The binder covered a largely helical surface of a PIN domain-containing protein from Candidatus Desantisbacteria, where a hydrophobic patch lay beside an acidic cluster, with loops and basic side chains around them. All structures and outcomes here were computed, so every effect on binding is a prediction.

Target sequence: MLVIDTDVLSIHHIFTGDKRYKKNKEFLSMVKTKESYTTIFNLLELCGILATVGDKKQVEELYRMYFASEEIKLLLPSTIDKVSNISWSEISEEMLEIIKRGTRFGDASILWICEEHDVKYFITWNIRHYEGKTSIQCFTPEQFLNNTKGLKR

Starting design, a 70-residue minibinder: ILVRVERDGDGYRAYAADVSRPDDPVEIPFEVLYESDNQVVVRFTFGGKEYLALVLDDELGDWLEVEPSN

Folding the sequences together gives this model.
């Protein structure tokens, strides 16, 4: 299971002039055949960015697309899957422990979901925000491409 | 083109340069569309073209190469 951060998705959907776009597209093409996910908080952040540059219809279409996607699936908190009541104090305390590692709220919300699941890889261009803050192995799209090919230099 | 976005007090300042003249930057007007702890999204016009740039927190103060947006 691998999880894809907001910046990877935003380059794909919004920032097509970014120099990372080509490697970003290569990475996304490779992971279409794998168990790839993004979190609900990543999706909502992506929607927030798109809302500044697009219209309401584009934002809603993007949101619905990820809920229906079989290529990049949506990862939700385990507590949302429960039929019973959600305890906000339990959620906030779990997130607080992650924040105490030196992560900021946005990053902590993403890691909170990822660490509840059997996530092996977290893919982000912004790798320094997560290194040392989680036991999950982090790569940039370029690093992951190189690692998956195994023997490439 | 080349763009550099840097912190300026509680806000930001931006510069642009043609890739053929990287030593001749000019300060540009720009709009901050989105801001988080991880990134800043800016929109600006340079040389009659519109640009939309994603600047990661680690890239503040660095020159980034960006193509025009559509």
């Amino acid at each position: 299971m691998l999880v894809i951060d907001t910046d990877v998705l935003s380059i794909h959907h919004i920032f097509t002039g970014d120099k990372r776009y080509k490697k970003n597209k290569e990475f996304l093409s490779m992971v279409k055949t794998k168990e790839s996910y993004t979190t609900i908080f990543n999706l909502l952040e992506l929607c927030g960015i798109l809302a500044t540059v697009g219209d309401k219809k584009q934002v809603e279409e993007l949101y619905r697309m990820y809920f229906a996607s079989e290529e990049i699936k949506l990862l939700l908190p385990s507590t949302i899957d429960k039929v019973s009541n959600i305890s906000w104090s339990e959620i906030s305390e779990e997130m607080l422990e992650i924040i105490k590692r030196g992560t900021r709220f946005g990053d902590a919300s993403i890691l909170w979901i990822c660490e509840e699941h059997d996530v092996k890889y977290f893919i982000t261009w912004n790798i320094r925000h997560y290194e040392g803050k989680t036991s999950i192995q982090c790569f940039t799209p370029e690093q992951f491409l190189n690692n998956t090919k195994g023997l490439k230099r | 083109i080349l763009v550099r976005v840097e912190r300026d007090g509680d806000g930001y300042r931006a510069y642009a340069a043609d890739v053929s003249r990287p030593d001749d930057p000019v300060e540009i007007p720009f709009e901050v569309l989105y801001e988080s702890d991880n990134q800043v999204v800016v929109r600006f016009t340079f040389g009659g073209k519109e640009y939309l740039a994603l600047v990661l927190d680690d890239e503040l103060g660095d020159w980034l190469e960006v193509e025009p947006s559509n």

At the start, the binder's strand residues V41, L52 and L54 lay against a patch formed by the target's I11, F15 and V53. Binder Y34 and Q39 hydrogen-bonded to target E45, while the binder loop carrying D57, D58 and E59 reached target H129, R128 and R20. Each mutant was built on the running best and compared with it.

The predicted effect of Q39R on binding was favorable. The glutamine, on the binder's fourth strand, had offered only a hydrogen bond to target E45, whereas arginine formed salt bridges with D5, D7 and E45. A long cationic side chain probably suited this cluster of carboxylates. Binder D57 also gained a hydrogen bond to target N126, and the mutant became the running best.

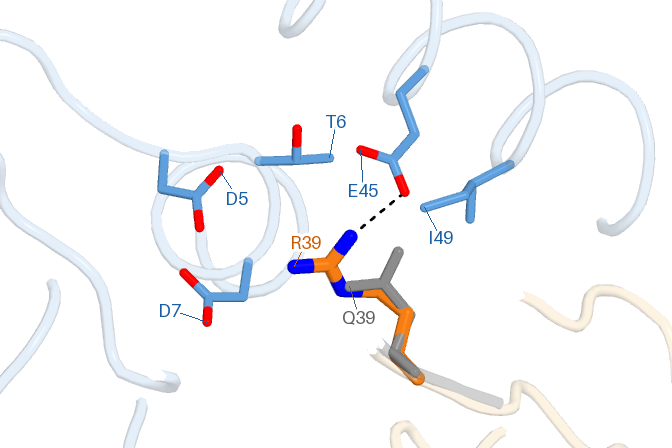
Q39R beside target D5, D7 and E45, with the old side chain gray, the new one orange and target residues blue. Throughout, dashed lines are the polar contacts of just the one model drawn; the text goes by what most predictions agree on, which may be fewer bonds.

Together, L33H, L52Y and D57H made the design bind far worse in the prediction. Binder L33 had grazed target T52 and V53, L52 had rested against F15 and V53, and D57 had hydrogen-bonded to N126 and H129. The mutant could not be placed reliably, so there were no new contacts to read, and it was set aside.

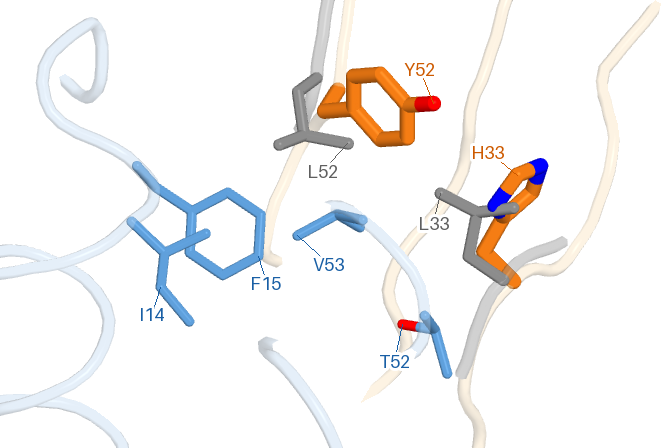
L52Y and L33H near target I14, F15, T52 and V53.

D57E impaired modelled binding and was not kept. The glutamate still hydrogen-bonded to target H129, but no longer nestled against it or reached N126. Small gains elsewhere did not compensate. With the charge unchanged, the likely problem was the extra methylene, which would shift the carboxylate.

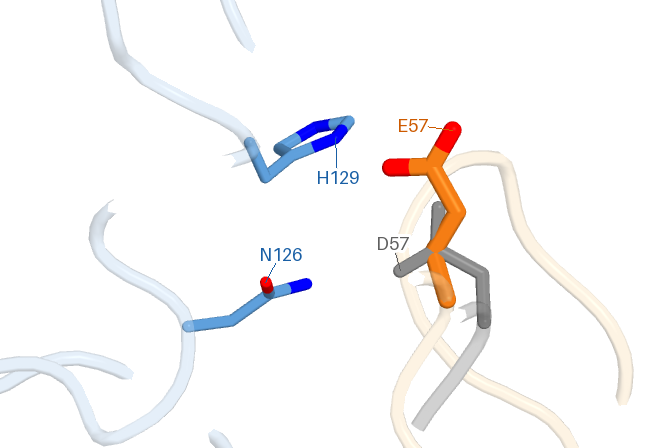
D57E with target N126 and H129.

Predicted binding after L33Q, D57Y and E67S was far weaker. In the binder, Q33 still only brushed target T52 and V53, and S67 kept the backbone hydrogen bond to G17, though it fitted less closely. Y57 made no persistent contact, and binder N38 lost its bond to target H129. I suspected the disruption around that histidine, but the substitutions were not separated, and all were dropped.

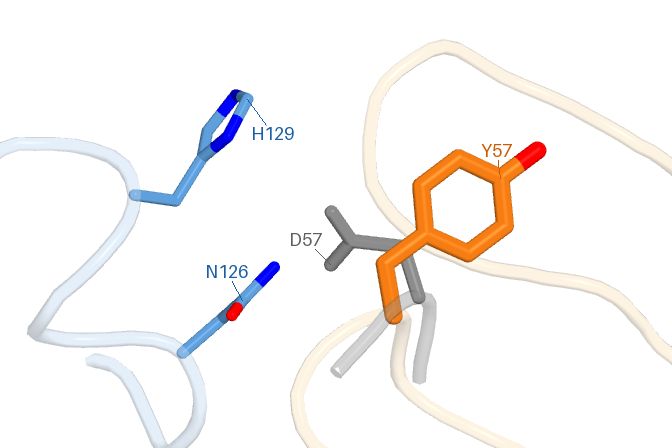
D57Y near target N126 and H129.

Against the running best, L52V with E67I was predicted to be worse and was discarded. Binder V52 still met target F15 and V53, and I67 preserved the contacts with G17, but binder L54 lost its backbone hydrogen bond to target R20. The shorter valine may have filled the patch less well, though the contacts did not settle this.

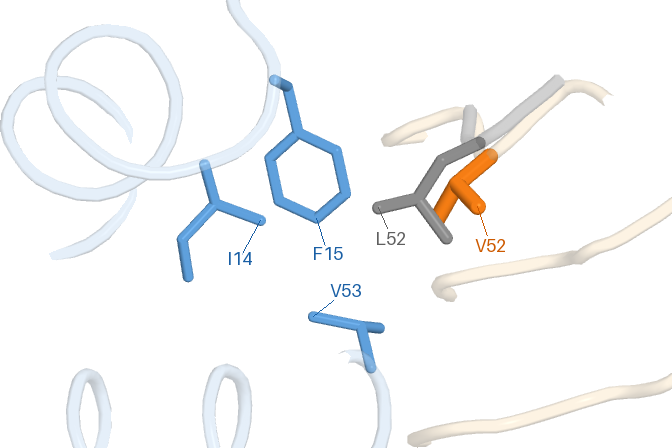
L52V against target I14, F15 and V53.

The computed effect of R39S, R43K and L52A was strongly unfavorable, and none was retained. No dependable complex emerged. Binder R43 had made no lasting contact, but serine could hardly replace R39's salt bridges, and alanine removed most of the side chain covering target F15 and V53. Either loss could have mattered.

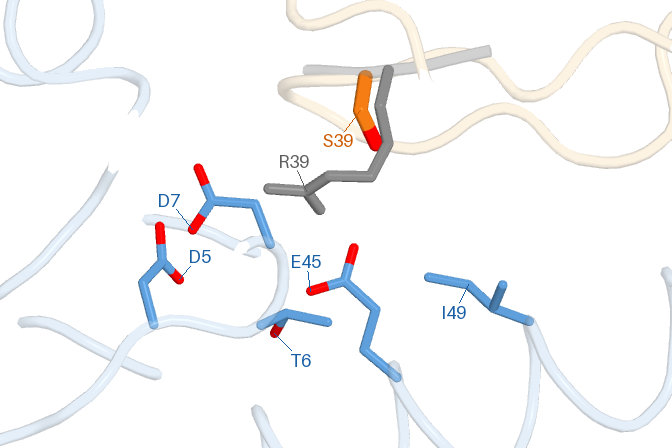
R39S near target D5, D7 and E45.

Y15F, E59D and E67S together made the design bind better in the model. Binder position 15 stayed off the interface, D59 kept the salt bridge to target R20, and S67 held G17 as the glutamate had. Elsewhere, binder N38 gained a hydrogen bond to target Y130, and L54 and L56 settled against D7. Those gains had also appeared with D57E, so the contacts did not really explain the improvement. All three substitutions entered the running best.

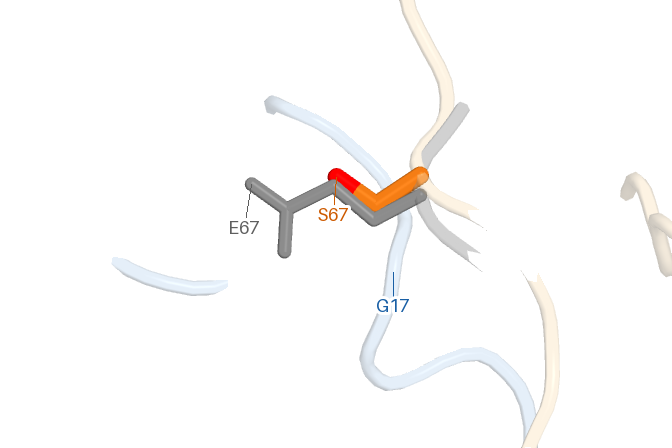
E67S beside target G17.

V66I left predicted binding essentially unmoved. On the binder's sixth strand, valine had skimmed target G17, and isoleucine skimmed D18 as well. Such glancing contact apparently gave the extra methyl group little to do, and valine stayed.

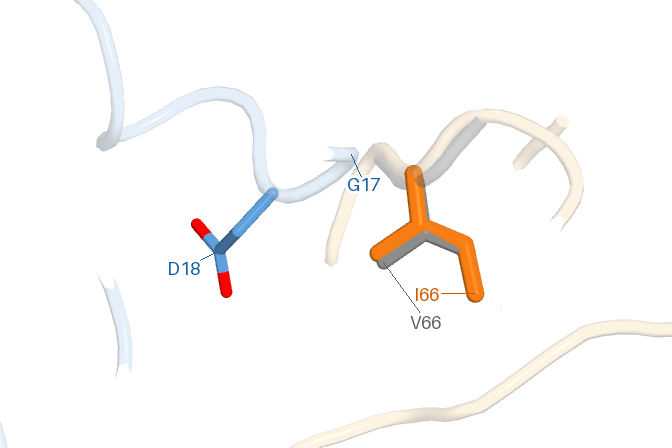
V66I near target G17 and D18.

After L33H, D57E and E65A, modelled binding was much weaker, so the running best stood. Binder H33 gained a hydrogen bond to the backbone of target T52, and E57 still bonded to H129. A65 kept its backbone pairing with target K19 but lost the glutamate's salt bridge. That loss may have compounded the cost of D57E, already unfavorable alone.

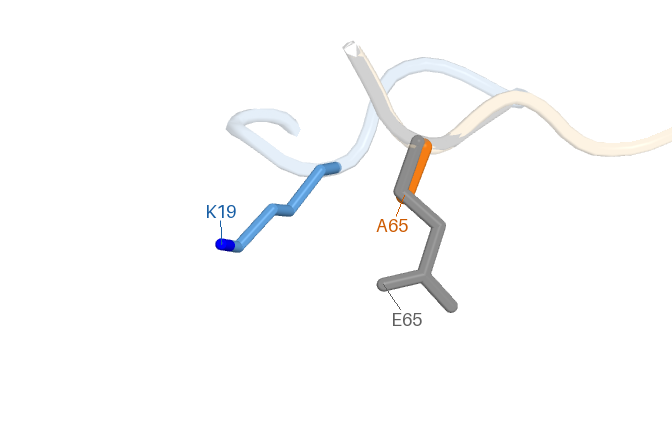
E65A beside target K19.

L33P with D58N compared unfavorably with the running best in the prediction and was left behind. Binder P33 sat more firmly against target V53. D58 had by now been hydrogen-bonding to the backbone of target I127, R128 and H129, whereas asparagine reached that of W125 and R128. A carboxylate may suit a run of backbone NH groups better, although proline could also have strained the binder's third strand.

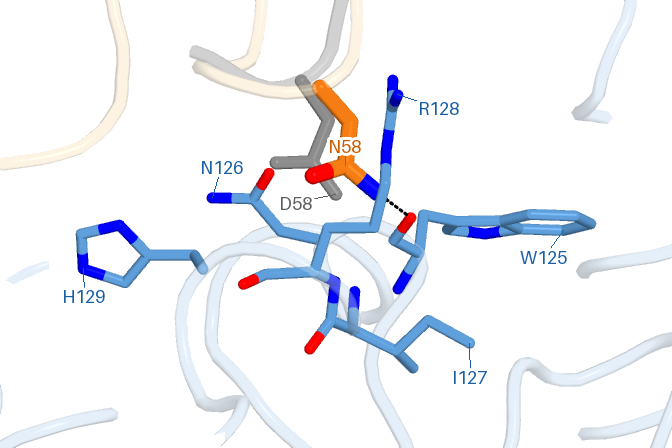
D58N against the target segment from W125 to H129.

The predicted effect of L52I with E65S was unfavorable, and neither was kept. Binder I52 touched target F15 but lost V53, while S65 retained the backbone pairing with K19 without the salt bridge. Each gave up a contact, so the cost could not be assigned to one.

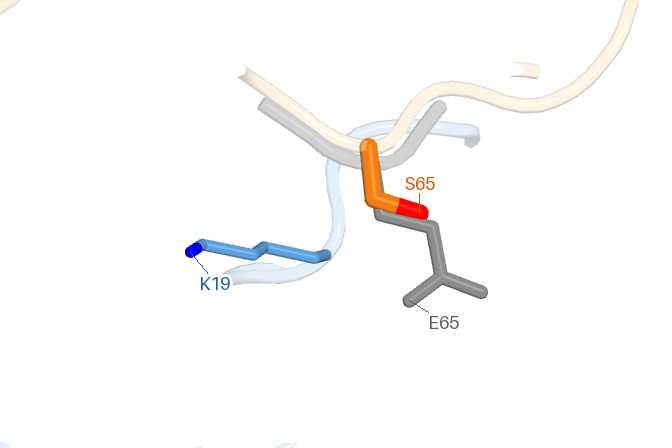
E65S next to target K19.

L52F, D59K and E65F made computed binding far worse and were dropped. The mutant had no trustworthy placement on the target. It had lost the binder acids paired with target R20 and K19, put a positive charge in place of one, and enlarged the residue facing F15 and V53. Any of these might have been responsible.

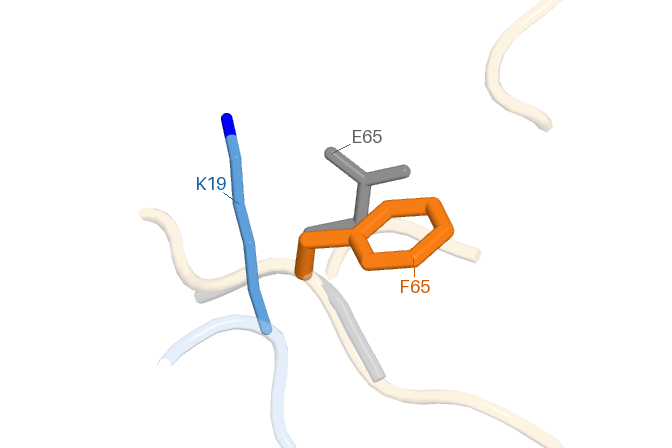
E65F near target K19, with the mutant laid onto the earlier design's pose.

N38R with L56F sharply impaired predicted binding. Binder N38 had hydrogen-bonded to target D107, H129 and Y130. Arginine instead formed salt bridges with D5, E45 and D107, and F56 added contact with R20. However, binder R39 lost target D5, Y34 lost its hydrogen bond to E45, and L54 left D7. The new arginine seemed to compete for acids already engaged, though the bulkier phenylalanine may have contributed. The pair was not retained.

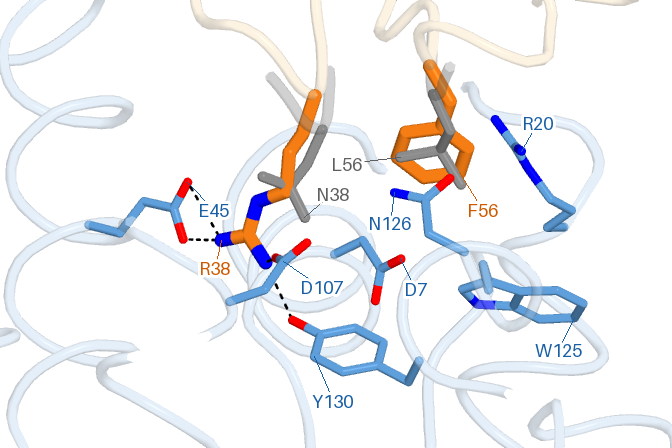
N38R and L56F among target D7, R20, E45, D107, W125, N126 and Y130.

Binding after D58L was predicted to be weaker, so aspartate remained. Leucine merely leaned on target N126, giving up the hydrogen bonds along N126 to H129, and binder E65 lost its salt bridge to target K19. Made alone, this substitution supported the idea that the exposed backbone needed a hydrogen-bond acceptor.

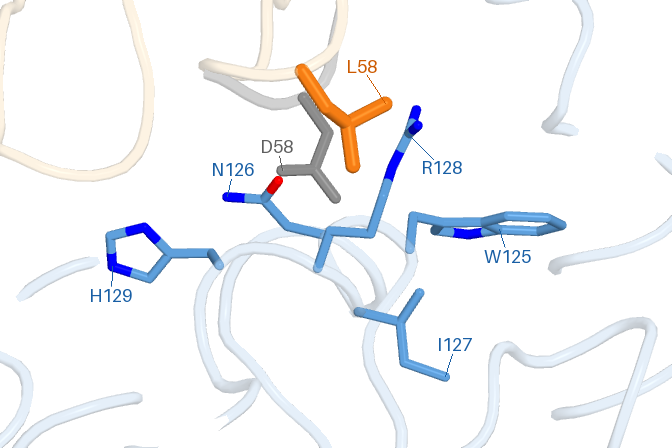
D58L beside the target segment from W125 to H129.

Relative to the running best, L54M, D57H and E65K came out worse in the model and were set aside. Binder M54 still covered target D7, I11 and F15 but lost the backbone bond to R20. H57 bonded to N126 and H129, while K65 replaced the salt bridge to K19 with a like charge. Binder R39 also lost target D5, leaving several plausible causes.

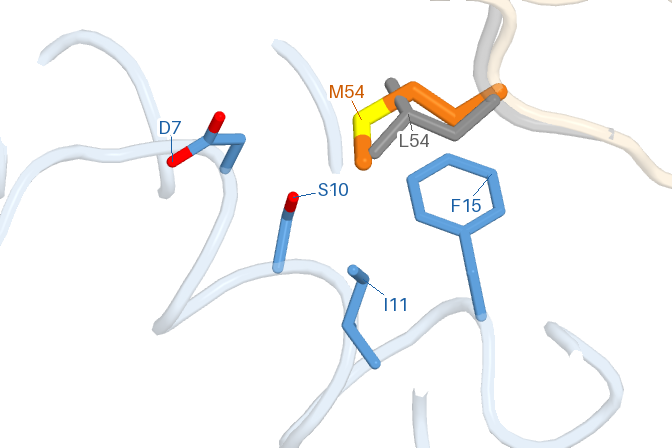
L54M against target D7, S10, I11 and F15.

D37K had about no effect on predicted binding. It turned a binder loop's salt bridge with target R104 into a close approach of positive charges, yet the residues stayed in contact. Perhaps the pair was solvated enough to contribute little. Aspartate was retained.

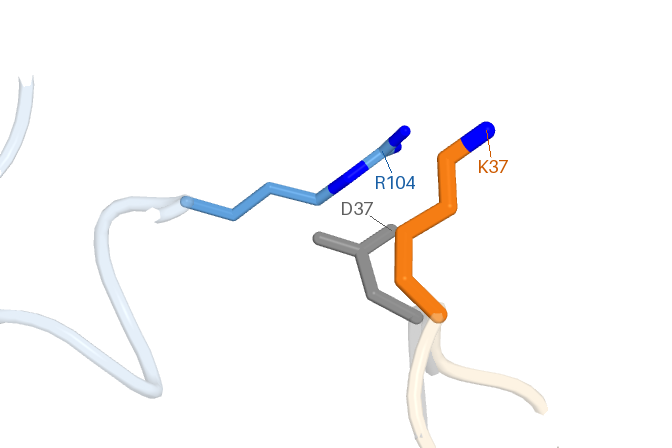
D37K beside target R104.

E65Y made the design bind far worse in the prediction and was not adopted. Tyrosine preserved the backbone pairing and contact with target K19, but not the salt bridge. Every earlier replacement of binder E65 had also removed the acid, and this isolated case suggested that the charge mattered, although ring bulk may have added to the penalty.

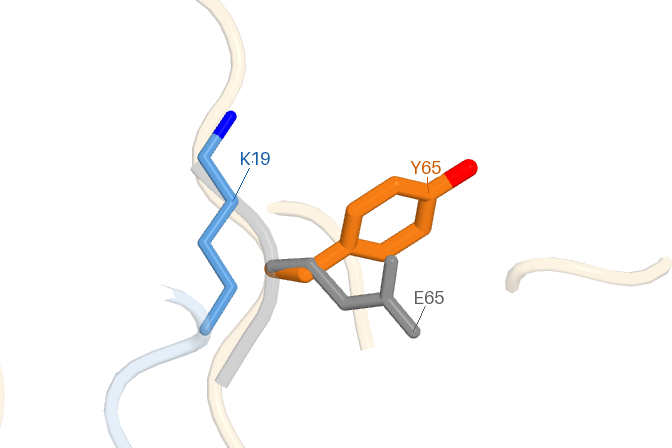
E65Y against target K19.

I1V with N38A improved predicted binding, and the mutant became the running best. Binder position 1 stayed off the interface. A38 gave up the hydrogen bonds to target D107, H129 and Y130 but kept its backbone bond to N126 and its contact with H129, while binder Y34 gained close contact with target E45. Those side-chain bonds were evidently dispensable, perhaps barely repaying their desolvation, but neither substitution was tested alone.

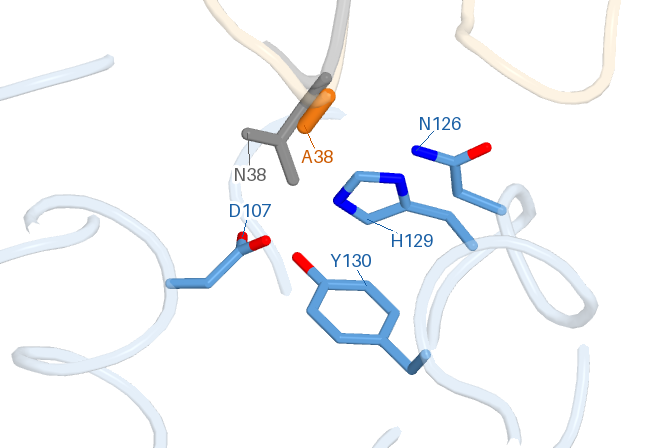
N38A near target D107, N126, H129 and Y130.

That mutant was the best overall, carrying I1V, Y15F, N38A, Q39R, E59D and E67S. It was predicted to bind far better than the starting design, with a confidently modelled interface.

Final design: VLVRVERDGDGYRAFAADVSRPDDPVEIPFEVLYESDARVVVRFTFGGKEYLALVLDDDLGDWLEVSPSN

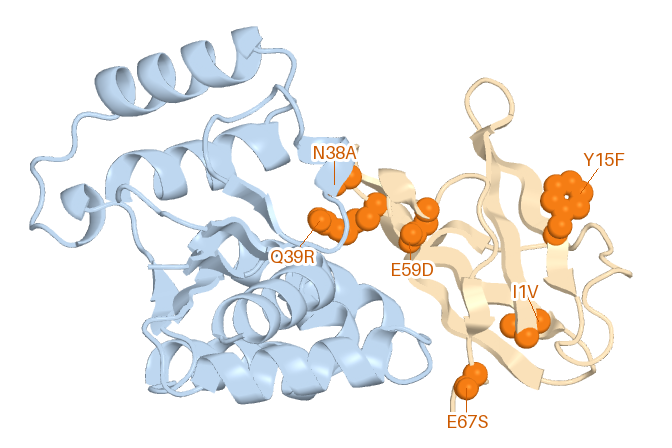
The final complex, with the target pale blue, the binder pale orange and side chains that differ from the start as orange spheres.

For this target, the predictions favored an arginine at binder position 39, facing the acidic cluster around target D5 and E45, with binder Y34 alongside. They favored aspartates at binder 57 and 58 for target H129 and the neighboring backbone, and glutamate at binder 65 for target K19. An acid at binder 59 paired with target R20, though it was never tested alone.

The hydrophobic contacts rested on binder V41, L52, L54 and L56. Every mutant replacing one of those leucines fared worse, always alongside other substitutions. Alanine sufficed at binder 38 and serine at 67, where the hydrogen bonds ran through the backbone, and positions 37 and 66 tolerated the changes tried. The predictions argued against lengthening D57, making position 58 hydrophobic or removing the acid at 65, and, less certainly, against resizing L52 or crowding another arginine beside R39.